# Nanobody variants against a Ligilactobacillus HAD superfamily hydrolase

This site on a HAD superfamily hydrolase from Ligilactobacillus posed a problem of mixed chemistry. Leucine, valine and phenylalanine side chains lay beside loops bearing amides, carboxylates and exposed backbone. A binder had to cover the greasy surface without leaving those polar groups cut off from hydrogen-bond partners.

Target sequence: MNNLKLMLFDMDGVVFDSETLYFNANRNVAKKLNMSGFNLDYYQQFIGGGDGMMVEQMTQDYGSRDLIEEFMELSRQEVYSLVEMGQLAVKPGVRELVTALREHEIPAIIASSNNLSEVNFFMEHTQTTKLFDDIVTADDVEKTKPAPDIFLKAWQKGGQPNKEHTLILEDSLNGVKAANNAQIPVVMIPDYIQPNDYVKRHTVQVLENMYVLKKFLQI

Starting nanobody: QVQLQESGGGLVQAGGSLRLSCAASGRISSFATGGWYRQAPGKEREFVATIWAKIVERYADSVKGRFTISRDNAKNTVYLQMNSLKPEDTAVYYCAARRKKHFFGGVGPSDMDYWGQGTQVTVSS

Here is the predicted structure of the unmutated complex.
Amino acid sequence: MNNLKLMLFDMDGVVFDSETLYFNANRNVAKKLNMSGFNLDYYQQFIGGGDGMMVEQMTQDYGSRDLIEEFMELSRQEVYSLVEMGQLAVKPGVRELVTALREHEIPAIIASSNNLSEVNFFMEHTQTTKLFDDIVTADDVEKTKPAPDIFLKAWQKGGQPNKEHTLILEDSLNGVKAANNAQIPVVMIPDYIQPNDYVKRHTVQVLENMYVLKKFLQI
Amino acid sequence: QVQLQESGGGLVQAGGSLRLSCAASGRISSFATGGWYRQAPGKEREFVATIWAKIVERYADSVKGRFTISRDNAKNTVYLQMNSLKPEDTAVYYCAARRKKHFFGGVGPSDMDYWGQGTQVTVSS
């Protein structure tokens, strides 16, 4: 018997392979600007941190604030270019999972920390616009994760089923905390950040990928 | 280490009801999957029911509609409500749990990581 009534998806690192896209954009720009040493190992220290932290550390490492500000601006432009060229990937198993949810009449809603225009841009270029039943974005809430607001809004849009019959998918510590603060069960599927002890204790489970989750859901 | 403790077994007339409880003790942690298994004399241990989160419940065909598995995450406890009991339900009932790190969702006895000591359920005619 399956009691699942609603599934809520974080977007970056859950639906889309966004960190690979962001790294590729940064690497391309670093190459154009002759910024040696910019590789995936270097980039990974910035995952989960804010742009401000990245700018400060890179300014120290490369010795020029003006260079890093140019790097950041060109990187934003490069992200859009790479997406237009089809280099944003849907994470493995997402299409299969969401299709199976639809076949079982279980709504799937995106809860994204990005604004609506960015979410629509990603979805249009990955042919996922009609895959999900609804979208909640940063534009819809005042407080960001770890505040529960984005997930509570998505839950409301999903018809407010029993929270124990709702499931959140996340890849981040702040996302897990937001789900906990919403009192909605959460599964972590790691992207680049590995689960810590808090995550292991405060999730239903940490699962390797969407295919494993689909098996646990029996769909 | 983690210990599972069953309670609620006993003797009951056919058509009666019992509720089994399974509480985790020792190092306290929530399990992703809890389950119930049973072993009648001269038989192999067989699957009865499992629950993943509060979302997915699985039952052996022989108990569907009569037995209900549930869990209380705050108490780290899994329950088996057994209604319309039959003499063929007579067995030692075992609680089992699967670690959160376990990625396989099978229901066989070999798929479970921890086991209780068992509680006898006897259904008289």

All structures and effects on binding described here were computed, not measured in a laboratory. Residues are numbered sequentially along each chain rather than by an antibody scheme. Each round edited the working design, meaning the best nanobody up to that point, and was compared with it.

## Round 1: tryptophan in place of Glu57, glutamate in place of Arg98

In the binder's CDR2 loop, Glu57 lay against target Met1, paired backbones with it and hydrogen-bonded to target Asn3. Arg98, in CDR3, only grazed target Phe216. The edits were predicted to destabilize the complex severely and were dropped. The variant had no reliable pose. Losing the glutamate's hydrogen bond may have mattered, but so may the charge reversal at position 98.

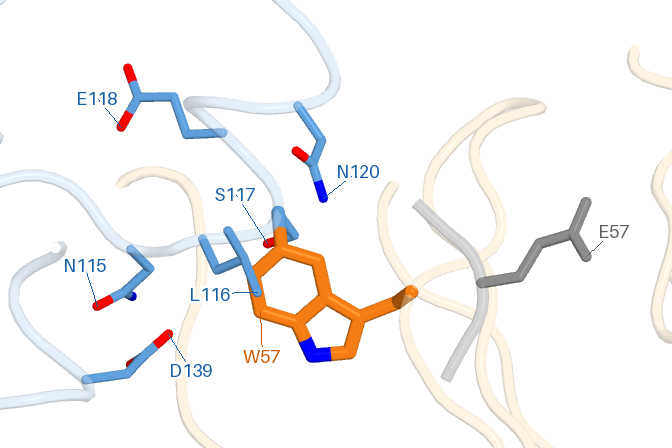
Tryptophan in place of Glu57, with the old binder laid onto the new pose, showing the old side chain in gray, the new in orange and target residues including Asn115, Leu116 and Ser117 in blue. The close-ups each come from a single predicted structure, whose polar contacts are dashed; the text goes by what most predictions agree on, which may be fewer bonds.

## Round 2: valine in place of Ala32

Ala32, in the binder's CDR1, rested against target Gln205. Modelled in complex, the variant seemed no different as a binder, so alanine stayed. Valine reached target Val204 as well as Gln205, suggesting that there was room for a larger side chain but little to gain from it.

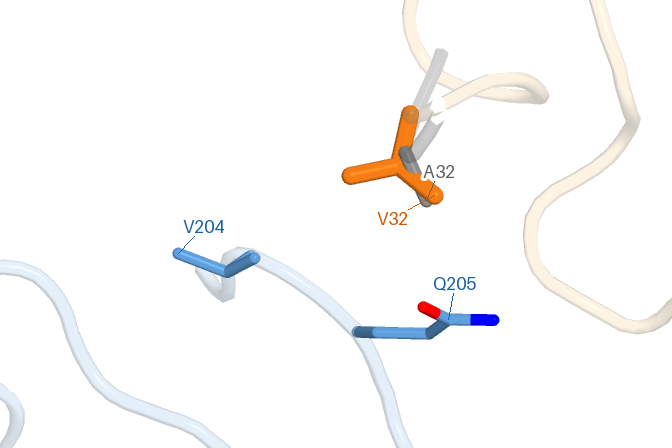
Valine in place of Ala32, beside target Val204 and Gln205.

## Round 3: tyrosine in place of Val56, leucine in place of Phe103

Binder Val56 sat against target Leu217 and Gln218, while Phe103 covered target Val206 and Leu207. In the prediction, these edits made the binder far less sticky, and they were discarded. No trustworthy placement emerged. Tyrosine may have been too bulky for the valine's space, though its effect could not be separated from the leucine's.

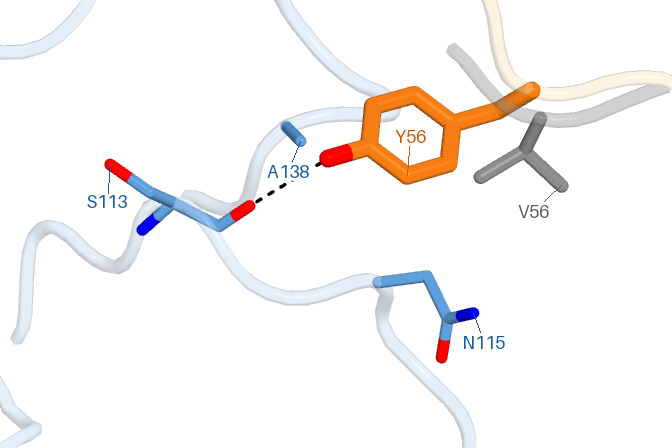
Tyrosine in place of Val56, with the old binder overlaid on the new pose, near target Ser113, Asn115 and Ala138.

## Round 4: glutamate in place of both Arg98 and Lys100

Binder Lys100 hydrogen-bonded to the backbone of target Lys200 and Thr203, leaned on target Val204 and bonded through its own backbone to target Gln205. Arg98 brushed target Phe216. The computed complex was greatly destabilized, and neither edit was kept. The pose was too uncertain to assign contacts. Lysine can donate hydrogen bonds to backbone carbonyls and glutamate cannot, which offered one plausible cause.

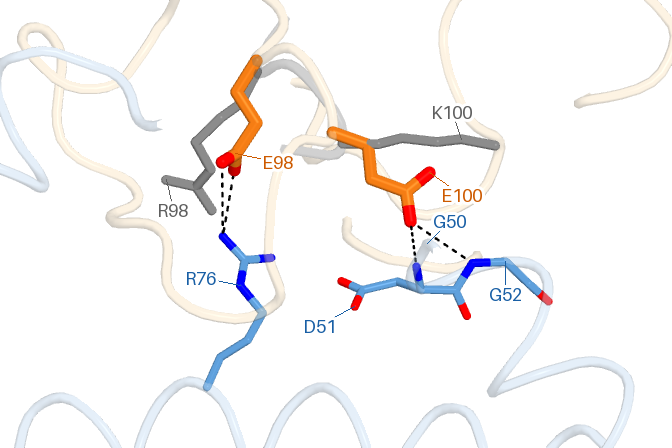
Glutamate in place of Lys100 and Arg98, with the old binder overlaid on the new pose, near target Gly50, Asp51, Gly52 and Arg76.

## Round 5: serine in place of both Lys54 and Phe103

Binder Lys54 formed a salt bridge with target Glu164, and Phe103 lay over target Val206 and Leu207. The modelled variant appeared a far stronger binder and became the working design.

Both serines made only glancing contact, Ser54 with target Asn3, Glu164 and His165, and Ser103 with target Gln205, Glu208, Val212 and Phe216. Elsewhere, binder Ala32 reached target Val204 and binder His102 reached target Val206. The backbone bond to target Gln205 passed from binder Lys100 to Lys101. Removing bulk may have let the loops settle more closely, but neither serine could be credited alone.

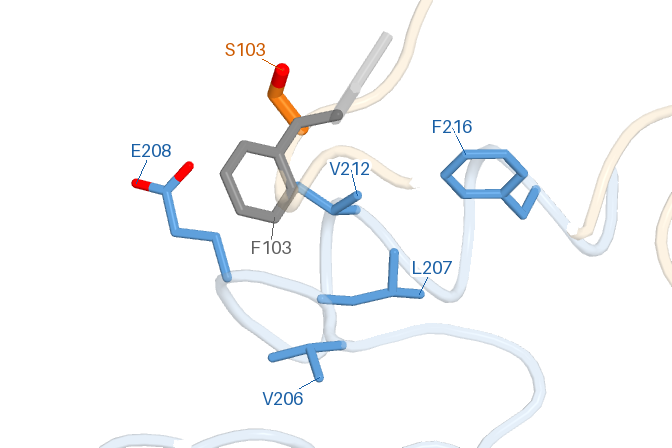
Serine in place of Phe103, with target Val206, Leu207, Glu208, Val212 and Phe216.

## Round 6: arginine in place of His102, alanine in place of Phe104

Binder His102 now ran along target Val206, Leu207 and Glu208, pairing backbones with the last. Phe104 rested on target Lys215 and Phe216. Predicted stickiness was about the same after the edits, which were not adopted.

Arg102 made a backbone bond to target Gln205, and Ala104 just reached target Phe216. Binder Lys100 also took back the bond to target Gln205 from Lys101. The contacts did not explain why losing so much packing cost so little.

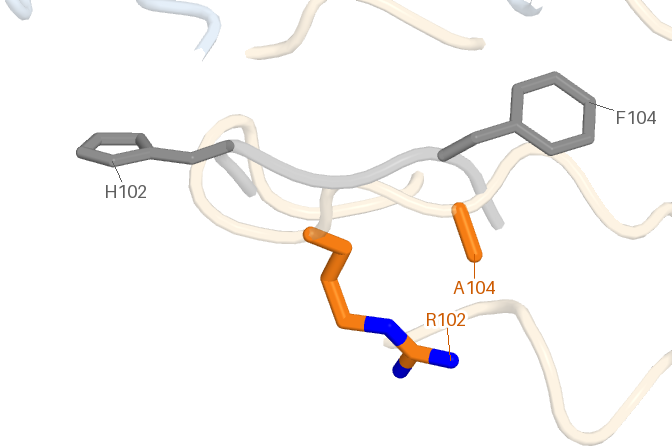
Arginine in place of His102 and alanine in place of Phe104, with the old binder overlaid on the new pose and no target residue within drawing range.

## Round 7: serine in place of Ile55, phenylalanine in place of Val56

Binder Ile55 nestled against target Leu4 and Leu167 while its backbone hydrogen-bonded to target Asn3. Val56 met target Leu217 and Gln218. The pair of edits was predicted to destabilize the complex sharply and was rejected. No dependable pose remained. Serine probably could not cover the leucines, and phenylalanine may have crowded the neighbouring space.

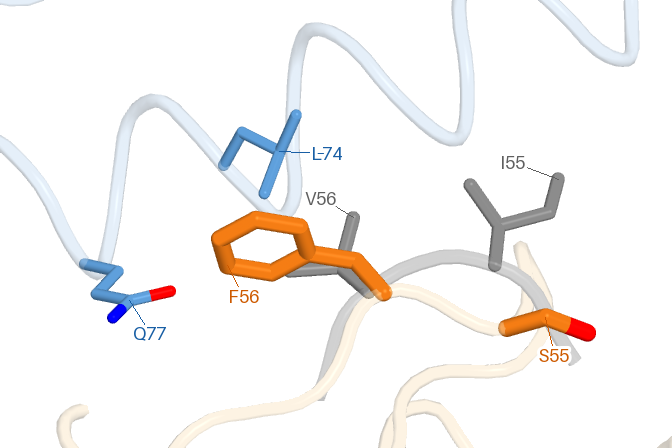
Serine in place of Ile55 and phenylalanine in place of Val56, with the old binder overlaid on the new pose, near target Leu74 and Gln77.

## Round 8: aspartate in place of Lys101, methionine in place of Phe104

Binder Lys101 bonded through its backbone to target Gln205, and Phe104 lay against target Lys215 and Phe216. As modelled, the variant bound about as well, and the working design stood.

Methionine kept the phenylalanine's partners, as a flexible hydrophobic substitute might. Asp101 made no lasting contact, and binder His102 lost its hold on target Val206 and Glu208. Binder Lys100 regained its backbone bond to target Gln205, perhaps compensating in part.

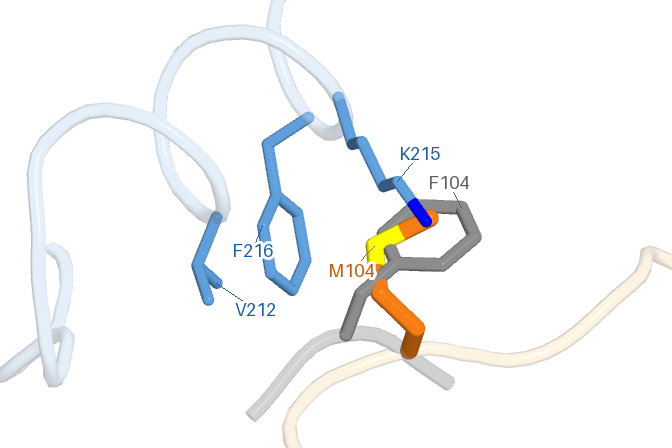
Methionine in place of Phe104, with target Val212, Lys215 and Phe216.

## Round 9: glutamine in place of Val56, tyrosine in place of Arg98

Binder Val56 touched target Leu217 and Gln218, whereas Arg98 scarcely met target Phe216. The edits rendered the binder much less sticky in the prediction and were set aside. Its position on the target was unresolved. A longer, polar side chain may have suited position 56 as poorly as the aromatics seemed to, although losing Arg98 could also have contributed.

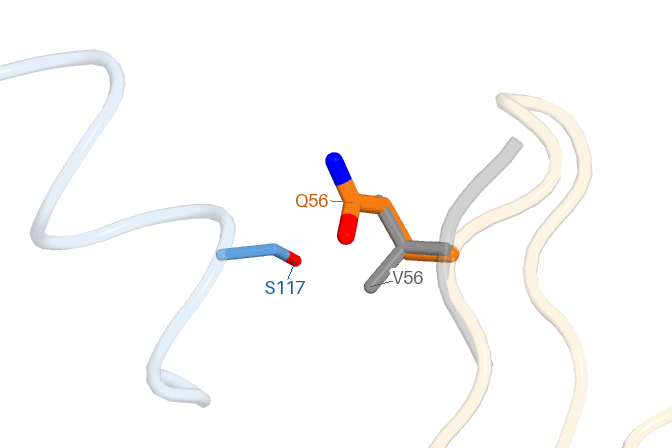
Glutamine in place of Val56, with the old binder overlaid on the new pose, near target Ser117.

## Round 10: lysine in place of Arg27, threonine in place of Ile55

Arg27, in the binder's CDR1, sat near the like charge of target Arg201. Ile55 engaged target Asn3, Leu4 and Leu167. The variant was modelled as a far weaker binder and was not kept. It had no well-defined pose. Since lysine preserved the charge at position 27, the smaller, more polar threonine at the leucine-facing position was the likelier cause, though it was not tested alone.

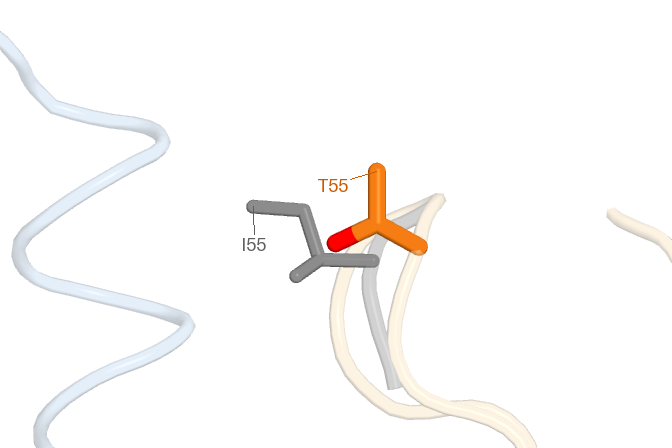
Threonine in place of Ile55, with the old binder overlaid on the new pose and no target residue near enough to draw.

## Round 11: tyrosine in place of Arg58, glycine in place of Phe104

Binder Arg58 leaned on target Gln218, and Phe104 on target Lys215 and Phe216. The edits strongly destabilized the predicted complex and were dropped.

Tyr58 merely skimmed target Gln218, as Gly104 did target Phe216. Binder His102 lost its packing against target Val206 and its backbone pairing with target Glu208. Backbone bonds to target Gln205 came from binder Lys100 and His102 instead of Lys101. Thinner packing at both edited positions, perhaps with a loop loosened by glycine, could account for the loss.

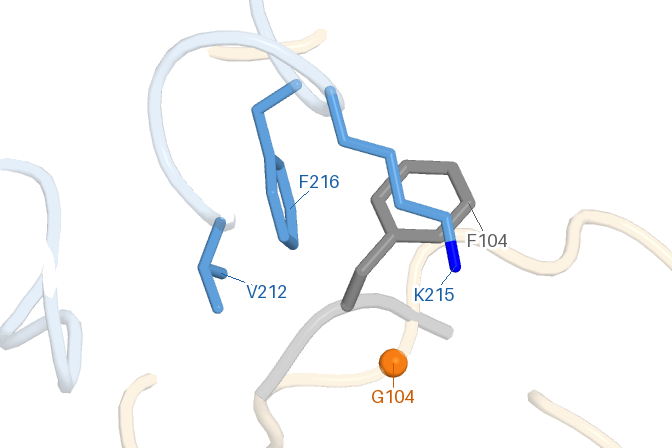
Glycine in place of Phe104, with target Val212, Lys215 and Phe216.

## Round 12: aspartate in place of Ser54

Binder Ser54 lightly touched target Asn3, Glu164 and His165. This single edit was predicted to make the binder far less sticky, so serine stayed.

Aspartate put a negative charge beside target Glu164, and repulsion probably displaced CDR2. Consistent with that, binder Trp52 lost contact with target Leu217, Ile55 lost a backbone bond to target Asn3, and Glu57 lost its pairing with target Met1.

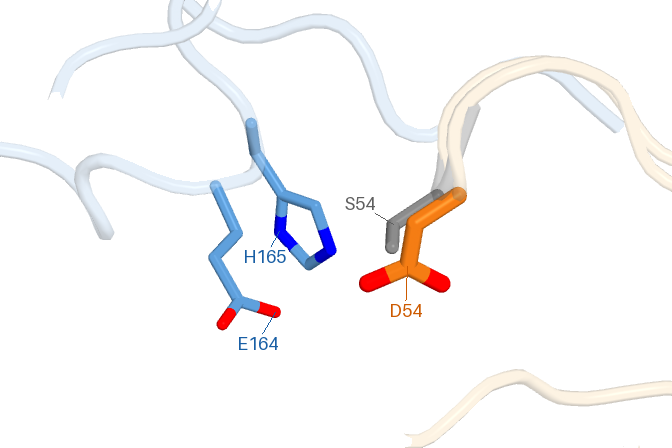
Aspartate in place of Ser54, beside target Glu164 and His165.

## Round 13: glutamate in place of His102

Binder His102 lay along target Val206, Leu207 and Glu208, sharing a backbone hydrogen bond with the last. The modelled variant seemed a stronger binder and became the working design. Glutamate kept the same contacts, so these did not explain the gain. The pairing with target Glu208 used main-chain atoms, which may have let the acidic side chains point apart.

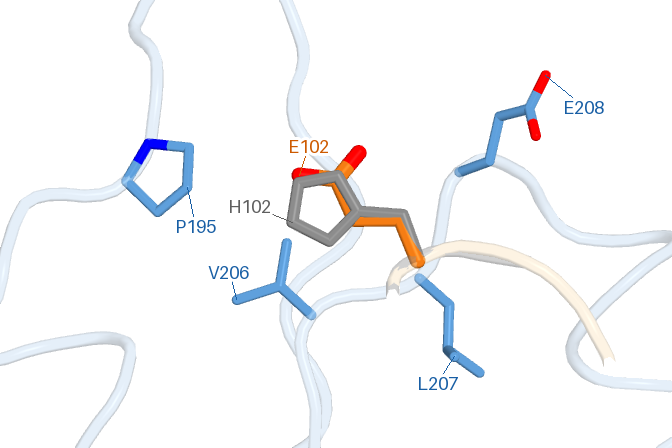
Glutamate in place of His102, with target Pro195, Val206, Leu207 and Glu208.

## Round 14: methionine in place of Gly34, glutamate in place of Gly105

Neither Gly34 in CDR1 nor Gly105 in CDR3 touched the target consistently. Together the edits were predicted to stabilize the complex, and both were carried forward. The new residues made no persistent target contact either. Replacing glycines may have stiffened the binder, but the contacts offered no explanation.

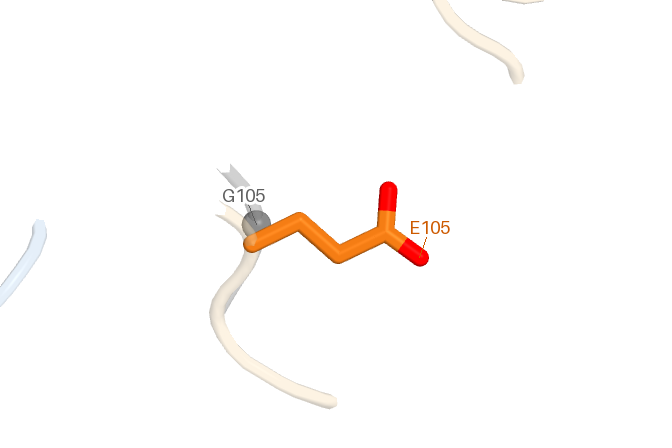
Glutamate in place of Gly105, with no target residue close enough to be shown.

## Round 15: aspartate in place of Trp52, glutamate in place of Phe104

Binder Trp52 sat among target Leu167, Val187, Val204, Phe216 and Leu217 and hydrogen-bonded to target Gln205. Phe104 covered target Lys215 and Phe216. Computed stickiness fell steeply, and the edits were rejected. The binder could not be placed with confidence. Carboxylates are costly to bury and were probably poor substitutes for aromatic rings on this largely nonpolar surface.

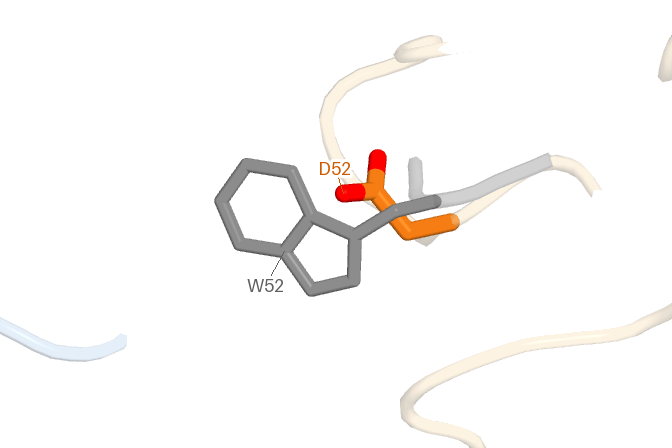
Aspartate in place of Trp52, with the old binder overlaid on the new pose and no target residue within drawing range.

## Round 16: threonine in place of Glu57, alanine in place of Phe104

Binder Glu57 paired backbones with target Met1 and hydrogen-bonded to target Asn3, while Phe104 rested on target Lys215 and Phe216. In the model, the variant appeared a much weaker binder and was not retained.

Thr57 kept the backbone pairing but lost the bond to target Asn3, and Ala104 still met target Lys215 and Phe216. Alanine had been tolerated in round 6, which pointed toward position 57, although the surrounding sequence differed.

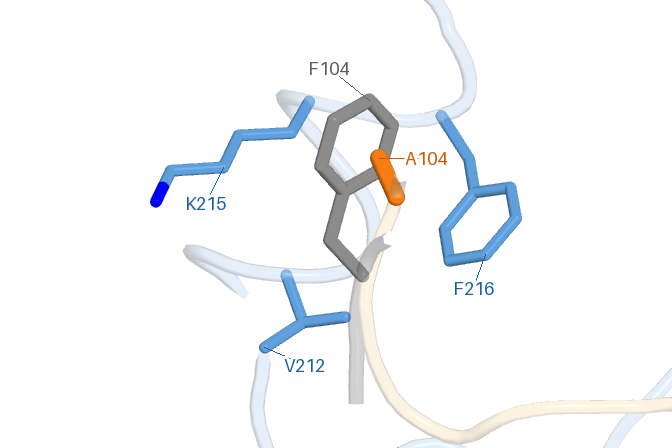
Alanine in place of Phe104, with target Val212, Lys215 and Phe216.

## The edits carried forward

The best design overall was the working design from round 14, with a confidently modelled interface and far better predicted binding than the start. It had methionine in place of Gly34, serine in place of Lys54 and Phe103, and glutamate in place of His102 and Gly105.

Final nanobody: QVQLQESGGGLVQAGGSLRLSCAASGRISSFATMGWYRQAPGKEREFVATIWASIVERYADSVKGRFTISRDNAKNTVYLQMNSLKPEDTAVYYCAARRKKESFEGVGPSDMDYWGQGTQVTVSS

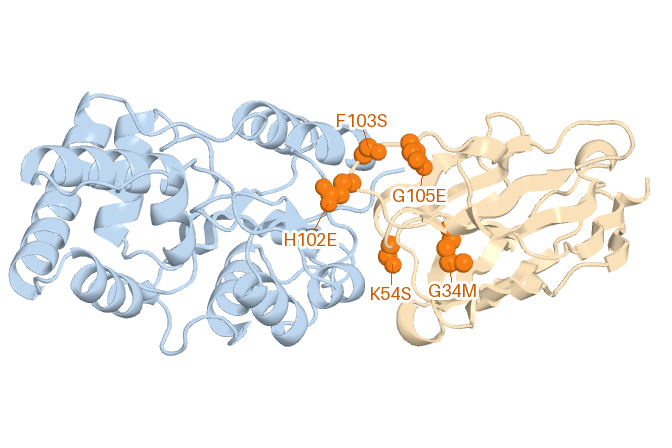
The whole final complex, with the target in pale blue, the binder in pale orange and side chains that differ from the start as orange spheres.

## What the predictions favored

The predictions favored a hydrophobic centre in CDR2: a large aromatic at Trp52, isoleucine at 55 against target Leu4 and Leu167, and compact valine at 56 against target Leu217. Around it, binder Glu57 held target Met1 and Asn3, and Arg58 lay against target Gln218. Position 54 did best with small, neutral serine, which hydrogen-bonded to target Glu164 in the final model.

In CDR3, they favored Lys100 as a donor to the target's backbone, glutamate at 102 along target Val206 to Glu208, and serine at 103, which was tested only together with Ser54. Phe104 covered target Lys215 and Phe216, though methionine or alanine was tolerated in some combinations. Binder Met34 and Glu105 helped as a pair without steady contact.

The clearest thing to avoid was a negative charge at binder position 54, beside target Glu164. Paired edits also argued, less directly, against acidic residues at 52 or 100, polar ones at 55, larger ones at 56, and replacing Glu57, Arg58 or Arg98.